# Edits to an antibody Fv against an Lrp/AsnC family transcriptional regulator

Target, an Lrp/AsnC family regulator from the Bacteroidota/Chlorobiota group: MSDYKLDKIDLKILKLLQENSKITNLDLSRKIGLSPAPTLERVKKLEQAGIILSYHAKVDSTAIGLNVKTYVLVSLAWQKPNALENFIKKVKQVDEITECYIITGDADFLLKIVCKDIPTYEKLLFKTLSQIEEIERLKTLMTLSKVKKEKVLPYDYDNDPDAEDAPETADQAQAQ

Starting Fv: VH: QVQLQESGPGLVKPSQTLSLTCSFSGFSLDDDYVFWGWIRQPSGKGLEWLAYIDYDNNKSYNPSLKSRLTISKDTSKNQVSLKITSVTAADTAVYFCARGEMYPFDYWGQGTLVTVSS VL: DIQMTQSTSSLSASVGDRVTITCRASQRVGRKLAWYQQKPGKAVKLLIYYASNKQSGVPSRFSGSGSGTDYTLTISSLQQEDFATYFCQQIYELIITFGQGTKLEIK

Computed backbone of the complex, before any changes:
Amino acid sequence: MSDYKLDKIDLKILKLLQENSKITNLDLSRKIGLSPAPTLERVKKLEQAGIILSYHAKVDSTAIGLNVKTYVLVSLAWQKPNALENFIKKVKQVDEITECYIITGDADFLLKIVCKDIPTYEKLLFKTLSQIEEIERLKTLMTLSKVKKEKVLPYDYDNDPDAEDAPETADQAQAQ
Amino acid sequence: QVQLQESGPGLVKPSQTLSLTCSFSGFSLDDDYVFWGWIRQPSGKGLEWLAYIDYDNNKSYNPSLKSRLTISKDTSKNQVSLKITSVTAADTAVYFCARGEMYPFDYWGQGTLVTVSS
Amino acid sequence: DIQMTQSTSSLSASVGDRVTITCRASQRVGRKLAWYQQKPGKAVKLLIYYASNKQSGVPSRFSGSGSGTDYTLTISSLQQEDFATYFCQQIYELIITFGQGTKLEIK
């Protein structure tokens, strides 16, 4: 995995798959300028190398009744014994916490919480999160709107440092 | 027991690429929130952080050296590697690999000396 | 970058002494500060994290304190095995920086 070299075609495959993972191999091959067989082989190699990790559907949470999305900054009560390990164990048991990050700066963790509605969120705070004694401080950041929806990573295949696209010298062109 | 062992060339000529490998046992690279770092120490000087890589392959580099550094990991071999291009005498140092989970580096290797000399 | 300054590069002491080593950050680091012990020929050892928490297996004579920009490592009764170099480190920002080190020498 660490030694696998991506070329410009591989990066374009990754971008196109992130835009639409249900793209047919035929359509993918047309967009990258290859026939279907080498396209399929490249995709398989990217999967086997662990560069393509998995495929997932993106679900509209409001359509399934999950209308509250919040980010929560957590500061641990570090003086409590095993505060870190106990906090992590307890967070992993809470389904409404969909992401948990260790962060730099003034807080210790960033949580993403998804739940049905505000009363459900309040219940989570006061009945579930309050039982986590390792939490010294919480700060809820309610999201108002999502102003940028990211589907793909910022690929830089036009400036690939491994690309040797330097044009041939004029002498080579003249000699022919 | 967790163990980390650096492996390197000992001697490298100027302008060449220095390649370092850290092998480890007693845990997995796939463990959540684990990160791996490289730190160096020139003779009689302090510690200089070079890079880290986390379990999810996110990478961070010392900005003063970023253009010359590449960190990578190989989960199947339980190895983390560092490459430094275009080395000079200023790159002569003891190189350490280290691991952390959530905090600063809690496990370090013994270090390996790399000398850059003609 | 956050600069970490250990103003004392070398400190002489005797077994049984109380020793204090200081570390100053160029800006506040929110107690995201660690202390390390380095001995020749041995792996570097984490002593203190989050300014005051002892790592597992660290003797009770070691303690850390401080807040804001000013942090200390204290050894309450120095032992023979404690003669080493001590470094502070911040992880408040993405870019990791270390103090210059304080060498603790036998008097």

Residues were numbered sequentially along each chain, not by an antibody scheme. Binder residues are marked heavy or light, and all others belong to the target. The site combined a hydrophobic patch (Trp78, Leu84, Ile88, Ile102, Phe109), the charged helical residues Glu85 and Lys92, and a loop from Ile103 to Ala107 leading into Asp108. The heavy chain initially covered much of the patch, while the light chain engaged the loop and Trp78. All structures were predicted, and binding outcomes were computed from them rather than measured. Each design was compared with its parent sequence, the best up to that point.

1. Heavy Tyr33Arg, light Lys32Pro and light Tyr92Asn replaced, respectively, packing against Ile88, hydrogen bonds to the loop backbone, and contacts with Gly105 and Asp106. Predicted affinity fell, and the edits were dropped. No reliable pose emerged. Proline cannot donate lysine's hydrogen bonds, a plausible but not isolated cause.

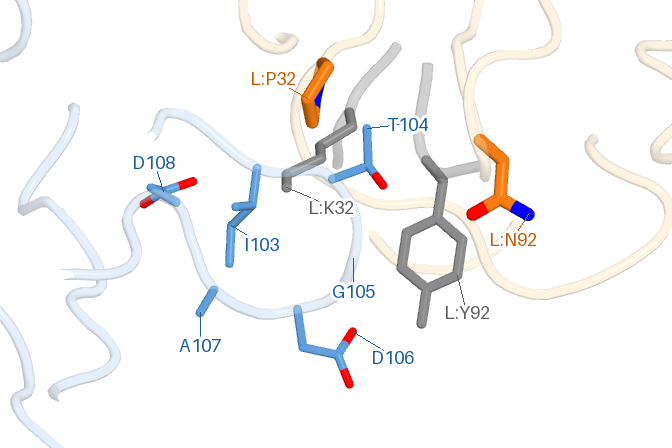
Light Lys32Pro and Tyr92Asn beside Ile103 to Asp108, with old side chains gray, new ones orange and target residues blue. Only one of the repeated predictions is pictured each time, with dashes for its possible hydrogen bonds; some don't hold up in repeat predictions, and the text doesn't count them.

2. Heavy Tyr103Phe altered a ring lying against Trp78 and Leu84, and light Asn53Val replaced a hydrogen-bond partner of the Trp78 backbone. Modeling suggested that the binder gained affinity, and both edits were kept. Both new side chains rested against Trp78, suggesting that nonpolar neighbors suited its indole ring.

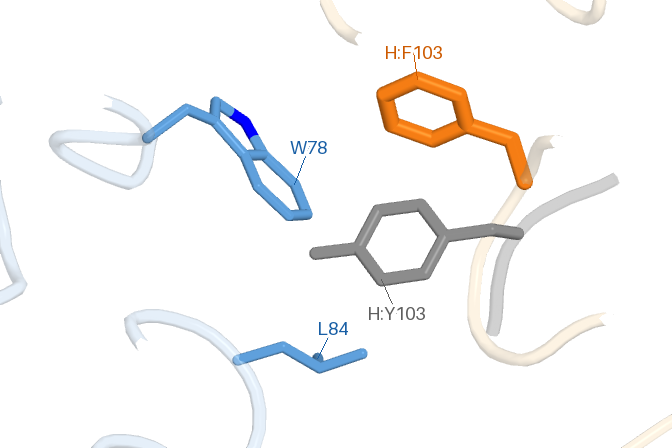
Heavy Tyr103Phe with Trp78 and Leu84.

3. Heavy Glu101Arg reversed a CDR-H3 charge near Glu85. Light Gly30Ser changed a residue that grazed Asp106, and light Ile95Val one without stable contact. The predicted outcome was a gain, and this became the parent sequence. The arginine formed a salt bridge with Glu85, the serine packed and hydrogen-bonded with Asp106, and the valine stayed unengaged. Turning repulsion into attraction probably helped, although the serine may have contributed too.

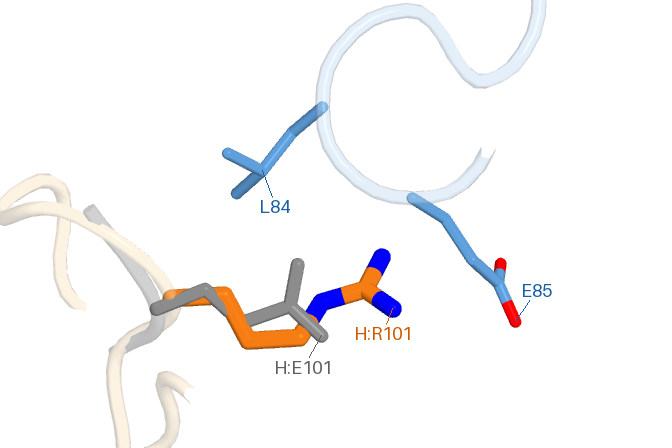
Heavy Glu101Arg with Leu84 and Glu85.

4. Heavy Met102Phe changed the CDR-H3 residue nestled among Trp78, Leu84, Ile102, Asp108 and Phe109. In CDR-L3, light Tyr92Arg and Leu94Gln replaced the ring on Gly105 and Asp106 and the leucine on Thr104. The binder was now expected to bind far less readily, and the design was discarded. It could not be placed with confidence. A rigid ring may have fitted the patch poorly, or the loop may have lost needed packing.

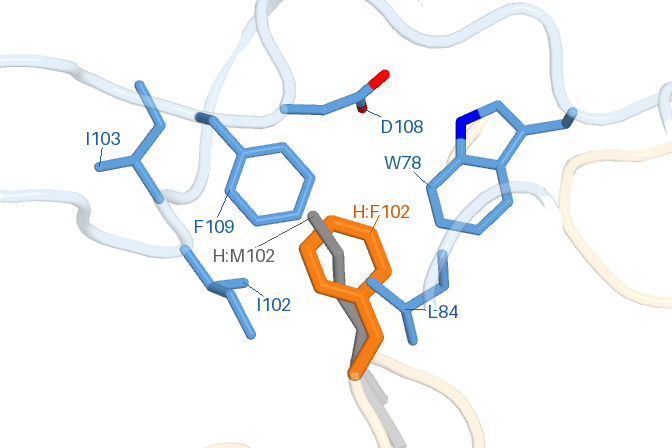
Heavy Met102Phe with Trp78, Leu84, Ile102 and Phe109.

5. Heavy Met102Gln and light Tyr92Thr replaced the same methionine in the patch and tyrosine on the loop. With these edits made, the Fv was predicted to bind far worse, and neither was retained. The binding geometry was uncertain. Glutamine approximates methionine's size but is polar, and threonine lacks tyrosine's broad face, so either could have been responsible.

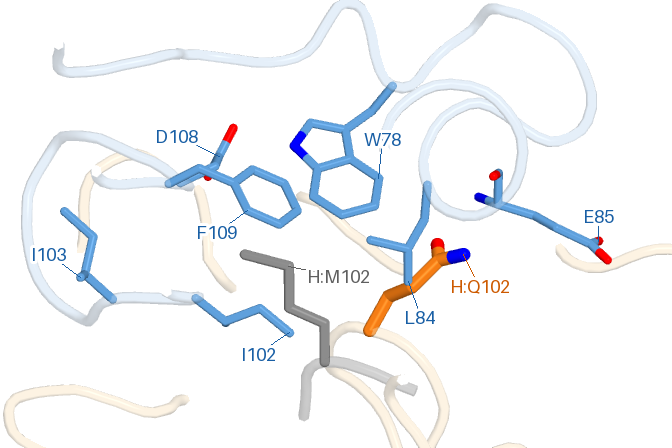
Heavy Met102Gln, laid onto the parent's pose, with Trp78, Leu84, Ile102 and Phe109.

6. Heavy Tyr33Met removed a CDR-H1 ring that by then lay along Leu84, Glu85 and Ile88, and light Glu93Lys reversed a charge at the fringe of Thr104. Computed affinity fell sharply, so the parent sequence stood. No dependable pose was obtained. The helix may have favored a flat aromatic partner, though the charge reversal could not be excluded.

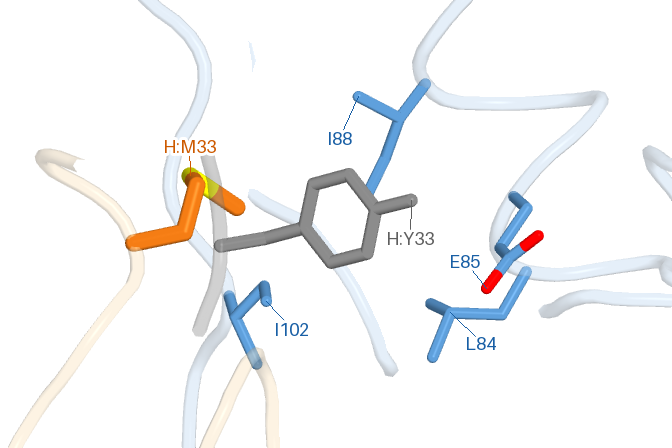
Heavy Tyr33Met with Leu84, Glu85 and Ile88.

7. Heavy Arg101Met and light Tyr50Leu replaced the partner of Glu85 and a CDR-L2 ring against Trp78. Modeling suggested that the binder lost much affinity, and both edits were rejected. New contacts could not be assigned, but giving up a charge pair and aromatic packing together was a likely explanation.

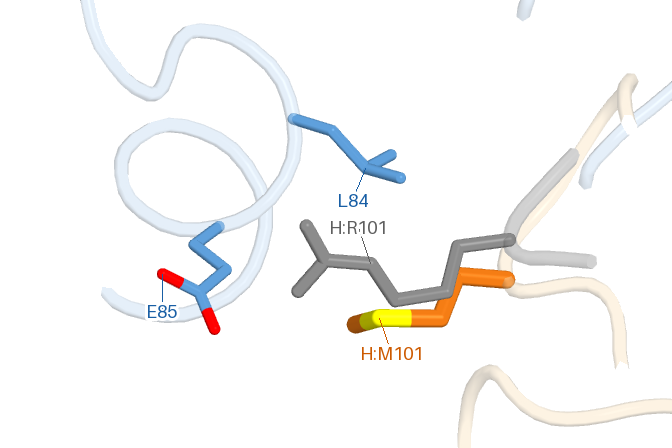
Heavy Arg101Met with Leu84 and Glu85.

8. Light Lys32His changed the CDR-L1 lysine that bonded to the backbone of Ile103, Gly105 and Ala107 and paired with Asp108. Light Tyr92Glu and Leu94Ser replaced contacts spanning Thr104 to Asp106. Against the parent sequence, which was retained, the computed outcome was a loss. The histidine reached Trp78 and Asp108 but not the loop backbone, the glutamate made no lasting contact, and the serine only brushed Thr104. Light Arg28 and Ser30 released Asp106. New packing by heavy Phe103 (on Ile102 and Thr104) and light Ser30 (on Gly105) apparently did not compensate, and the acidic loop may have repelled the glutamate.

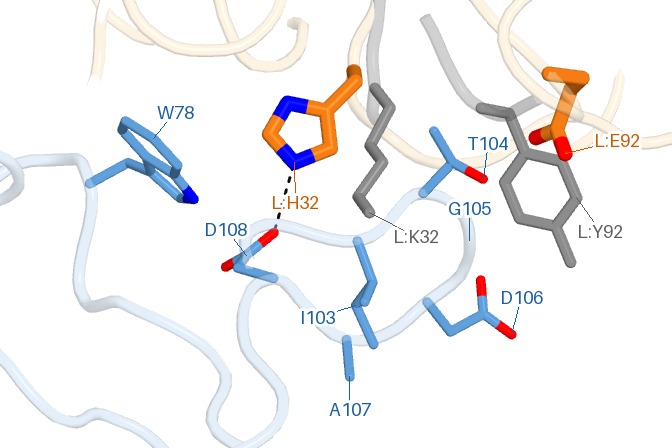
Light Lys32His and Tyr92Glu with Trp78 and Ile103 to Asp108.

9. Heavy Asp32Ser replaced the salt-bridge partner of Lys92, while light Glu93Ser and Leu94Ser changed residues touching Thr104 faintly and closely, respectively. The binder was predicted to bind about as before, and the parent sequence was kept. The salt bridge disappeared, heavy Tyr33 left Leu84, and both light-chain serines skimmed Thr104. The Lys92 pairing therefore seemed dispensable.

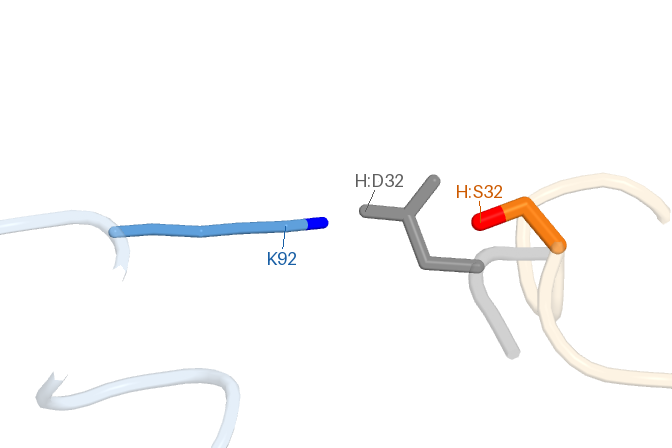
Heavy Asp32Ser with Lys92.

10. Heavy Val34Leu, heavy Gly100Met and light Lys54Leu changed residues with no persistent target contact. Once they were made, the Fv was expected to bind better, and all were carried forward. None of the new side chains engaged the target, although heavy Arg101 gained packing against Leu84 and light Ser30 lost its packing against Asp106. The contacts did not clearly explain the gain, which may have reflected altered CDR conformations.

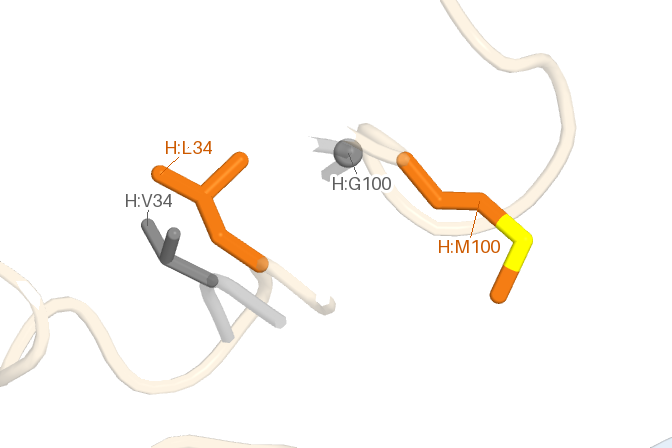
Heavy Val34Leu and Gly100Met, with no target residue near enough to draw.

11. Heavy Asp32Tyr, heavy Met102Trp and light Leu94Ser replaced the Lys92 partner, the methionine in the patch and a now marginal neighbor of Thr104. Modeled affinity declined, and the design was set aside. The tyrosine found no stable partner, and the serine stayed marginal. The tryptophan met Trp78, Ile102 and Ile103 but not Leu84, Asp108 or Phe109, perhaps being too bulky to sit as methionine had.

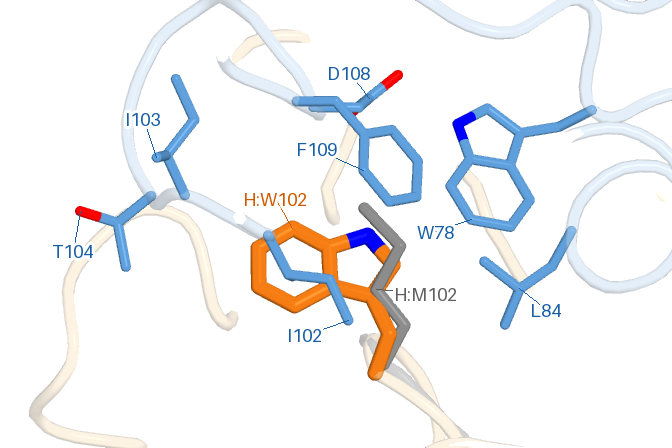
Heavy Met102Trp with Trp78, Leu84, Ile102, Ile103 and Phe109.

12. Heavy Ser60Val and light Arg31Lys altered residues without steady contacts, and light Glu93Ser one that brushed Thr104. Modeling suggested that the binder roughly retained its affinity, and the edits were not adopted. The new residues stayed equally peripheral, consistent with a neutral result, although light Leu94 regained packing against Thr104.

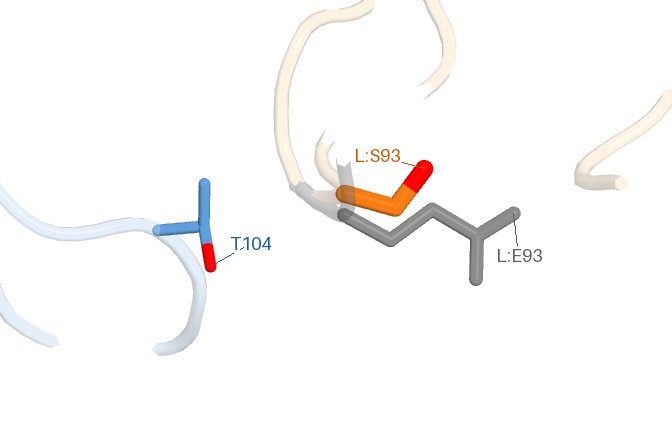
Light Glu93Ser with Thr104.

13. Light Lys32Tyr replaced the lysine holding the loop and Asp108. Light Tyr49Leu changed a framework ring against Trp78, and light Val53Ile a contact with Trp78 and Gln79. The predicted outcome was a large loss, leaving the parent sequence in place. The new tyrosine lay against the loop and hydrogen-bonded to Asp108 and the Ala107 backbone, but the salt bridge and the bonds to Ile103 and Gly105 were gone. The leucine scarcely reached Trp78, while the isoleucine preserved valine's contacts. Losing lysine's charged amine probably mattered, possibly compounded by thinner packing on Trp78.

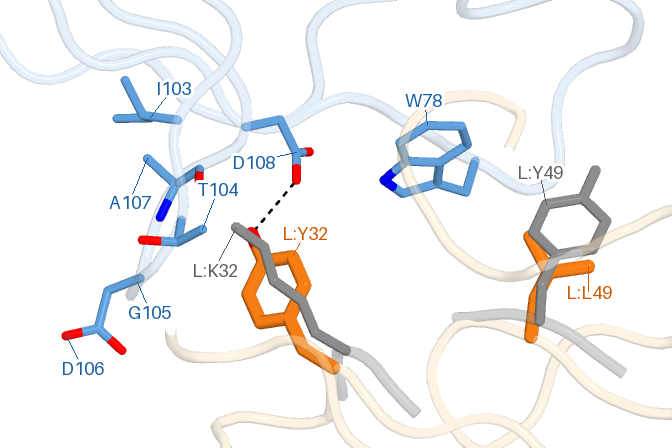
Light Lys32Tyr and Tyr49Leu with Trp78 and Ile103 to Asp108.

14. Heavy Asp31Ile and light Ile91Thr changed residues lacking stable contacts, and light Leu94Ser one that grazed Thr104. The binder was now predicted to bind more readily, and the edits were kept. Contacts at these positions were essentially unchanged and did not explain the gain.

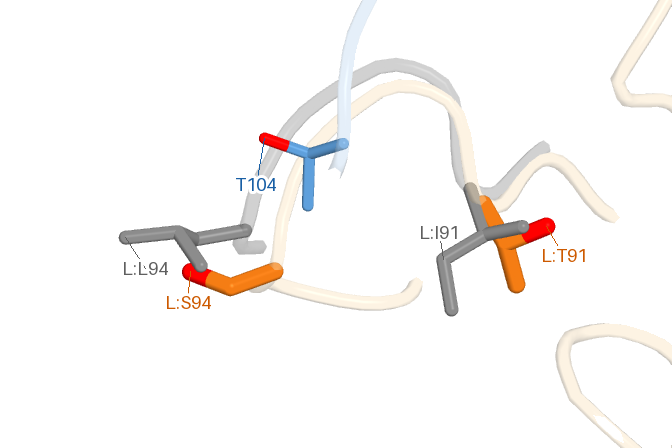
Light Leu94Ser and Ile91Thr with Thr104.

Design 14 was the best overall, with a confidently modeled interface and far better predicted binding than the start. It combined the edits of designs 2, 3, 10 and 14.

Final Fv: VH: QVQLQESGPGLVKPSQTLSLTCSFSGFSLDIDYLFWGWIRQPSGKGLEWLAYIDYDNNKSYNPSLKSRLTISKDTSKNQVSLKITSVTAADTAVYFCARMRMFPFDYWGQGTLVTVSS VL: DIQMTQSTSSLSASVGDRVTITCRASQRVSRKLAWYQQKPGKAVKLLIYYASVLQSGVPSRFSGSGSGTDYTLTISSLQQEDFATYFCQQTYESVITFGQGTKLEIK

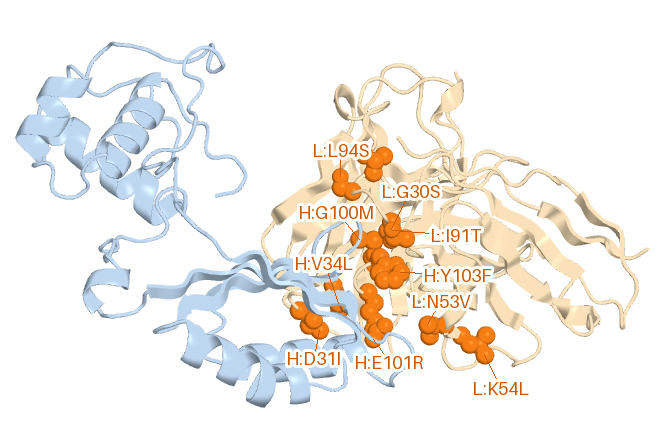
The final complex, with the target pale blue, the binder pale orange and side chains differing from the start as orange spheres.

Over the hydrophobic patch and helix, the predictions favored a flexible, nonpolar methionine at heavy 102, an aromatic tyrosine at heavy 33, and a positive arginine at heavy 101 opposite Glu85. Around Trp78 they favored the aromatic or nonpolar heavy Phe103, light Tyr50 and light Val53. Along the acidic loop they favored positive charges and hydrogen-bond donors: light Lys32 for the backbone and Asp108, light Arg28 and Ser30 for Asp106, and light Tyr92 against Gly105 and Asp106. Heavy Asp32 and light Glu93 and Leu94 tolerated serine.

The predictions disfavored aromatic or polar replacements for heavy Met102, an acid facing Glu85, and removal of heavy Tyr33, heavy Arg101, light Lys32, light Tyr50 or light Tyr92. Because every design combined edits, these preferences for individual positions remained inferences.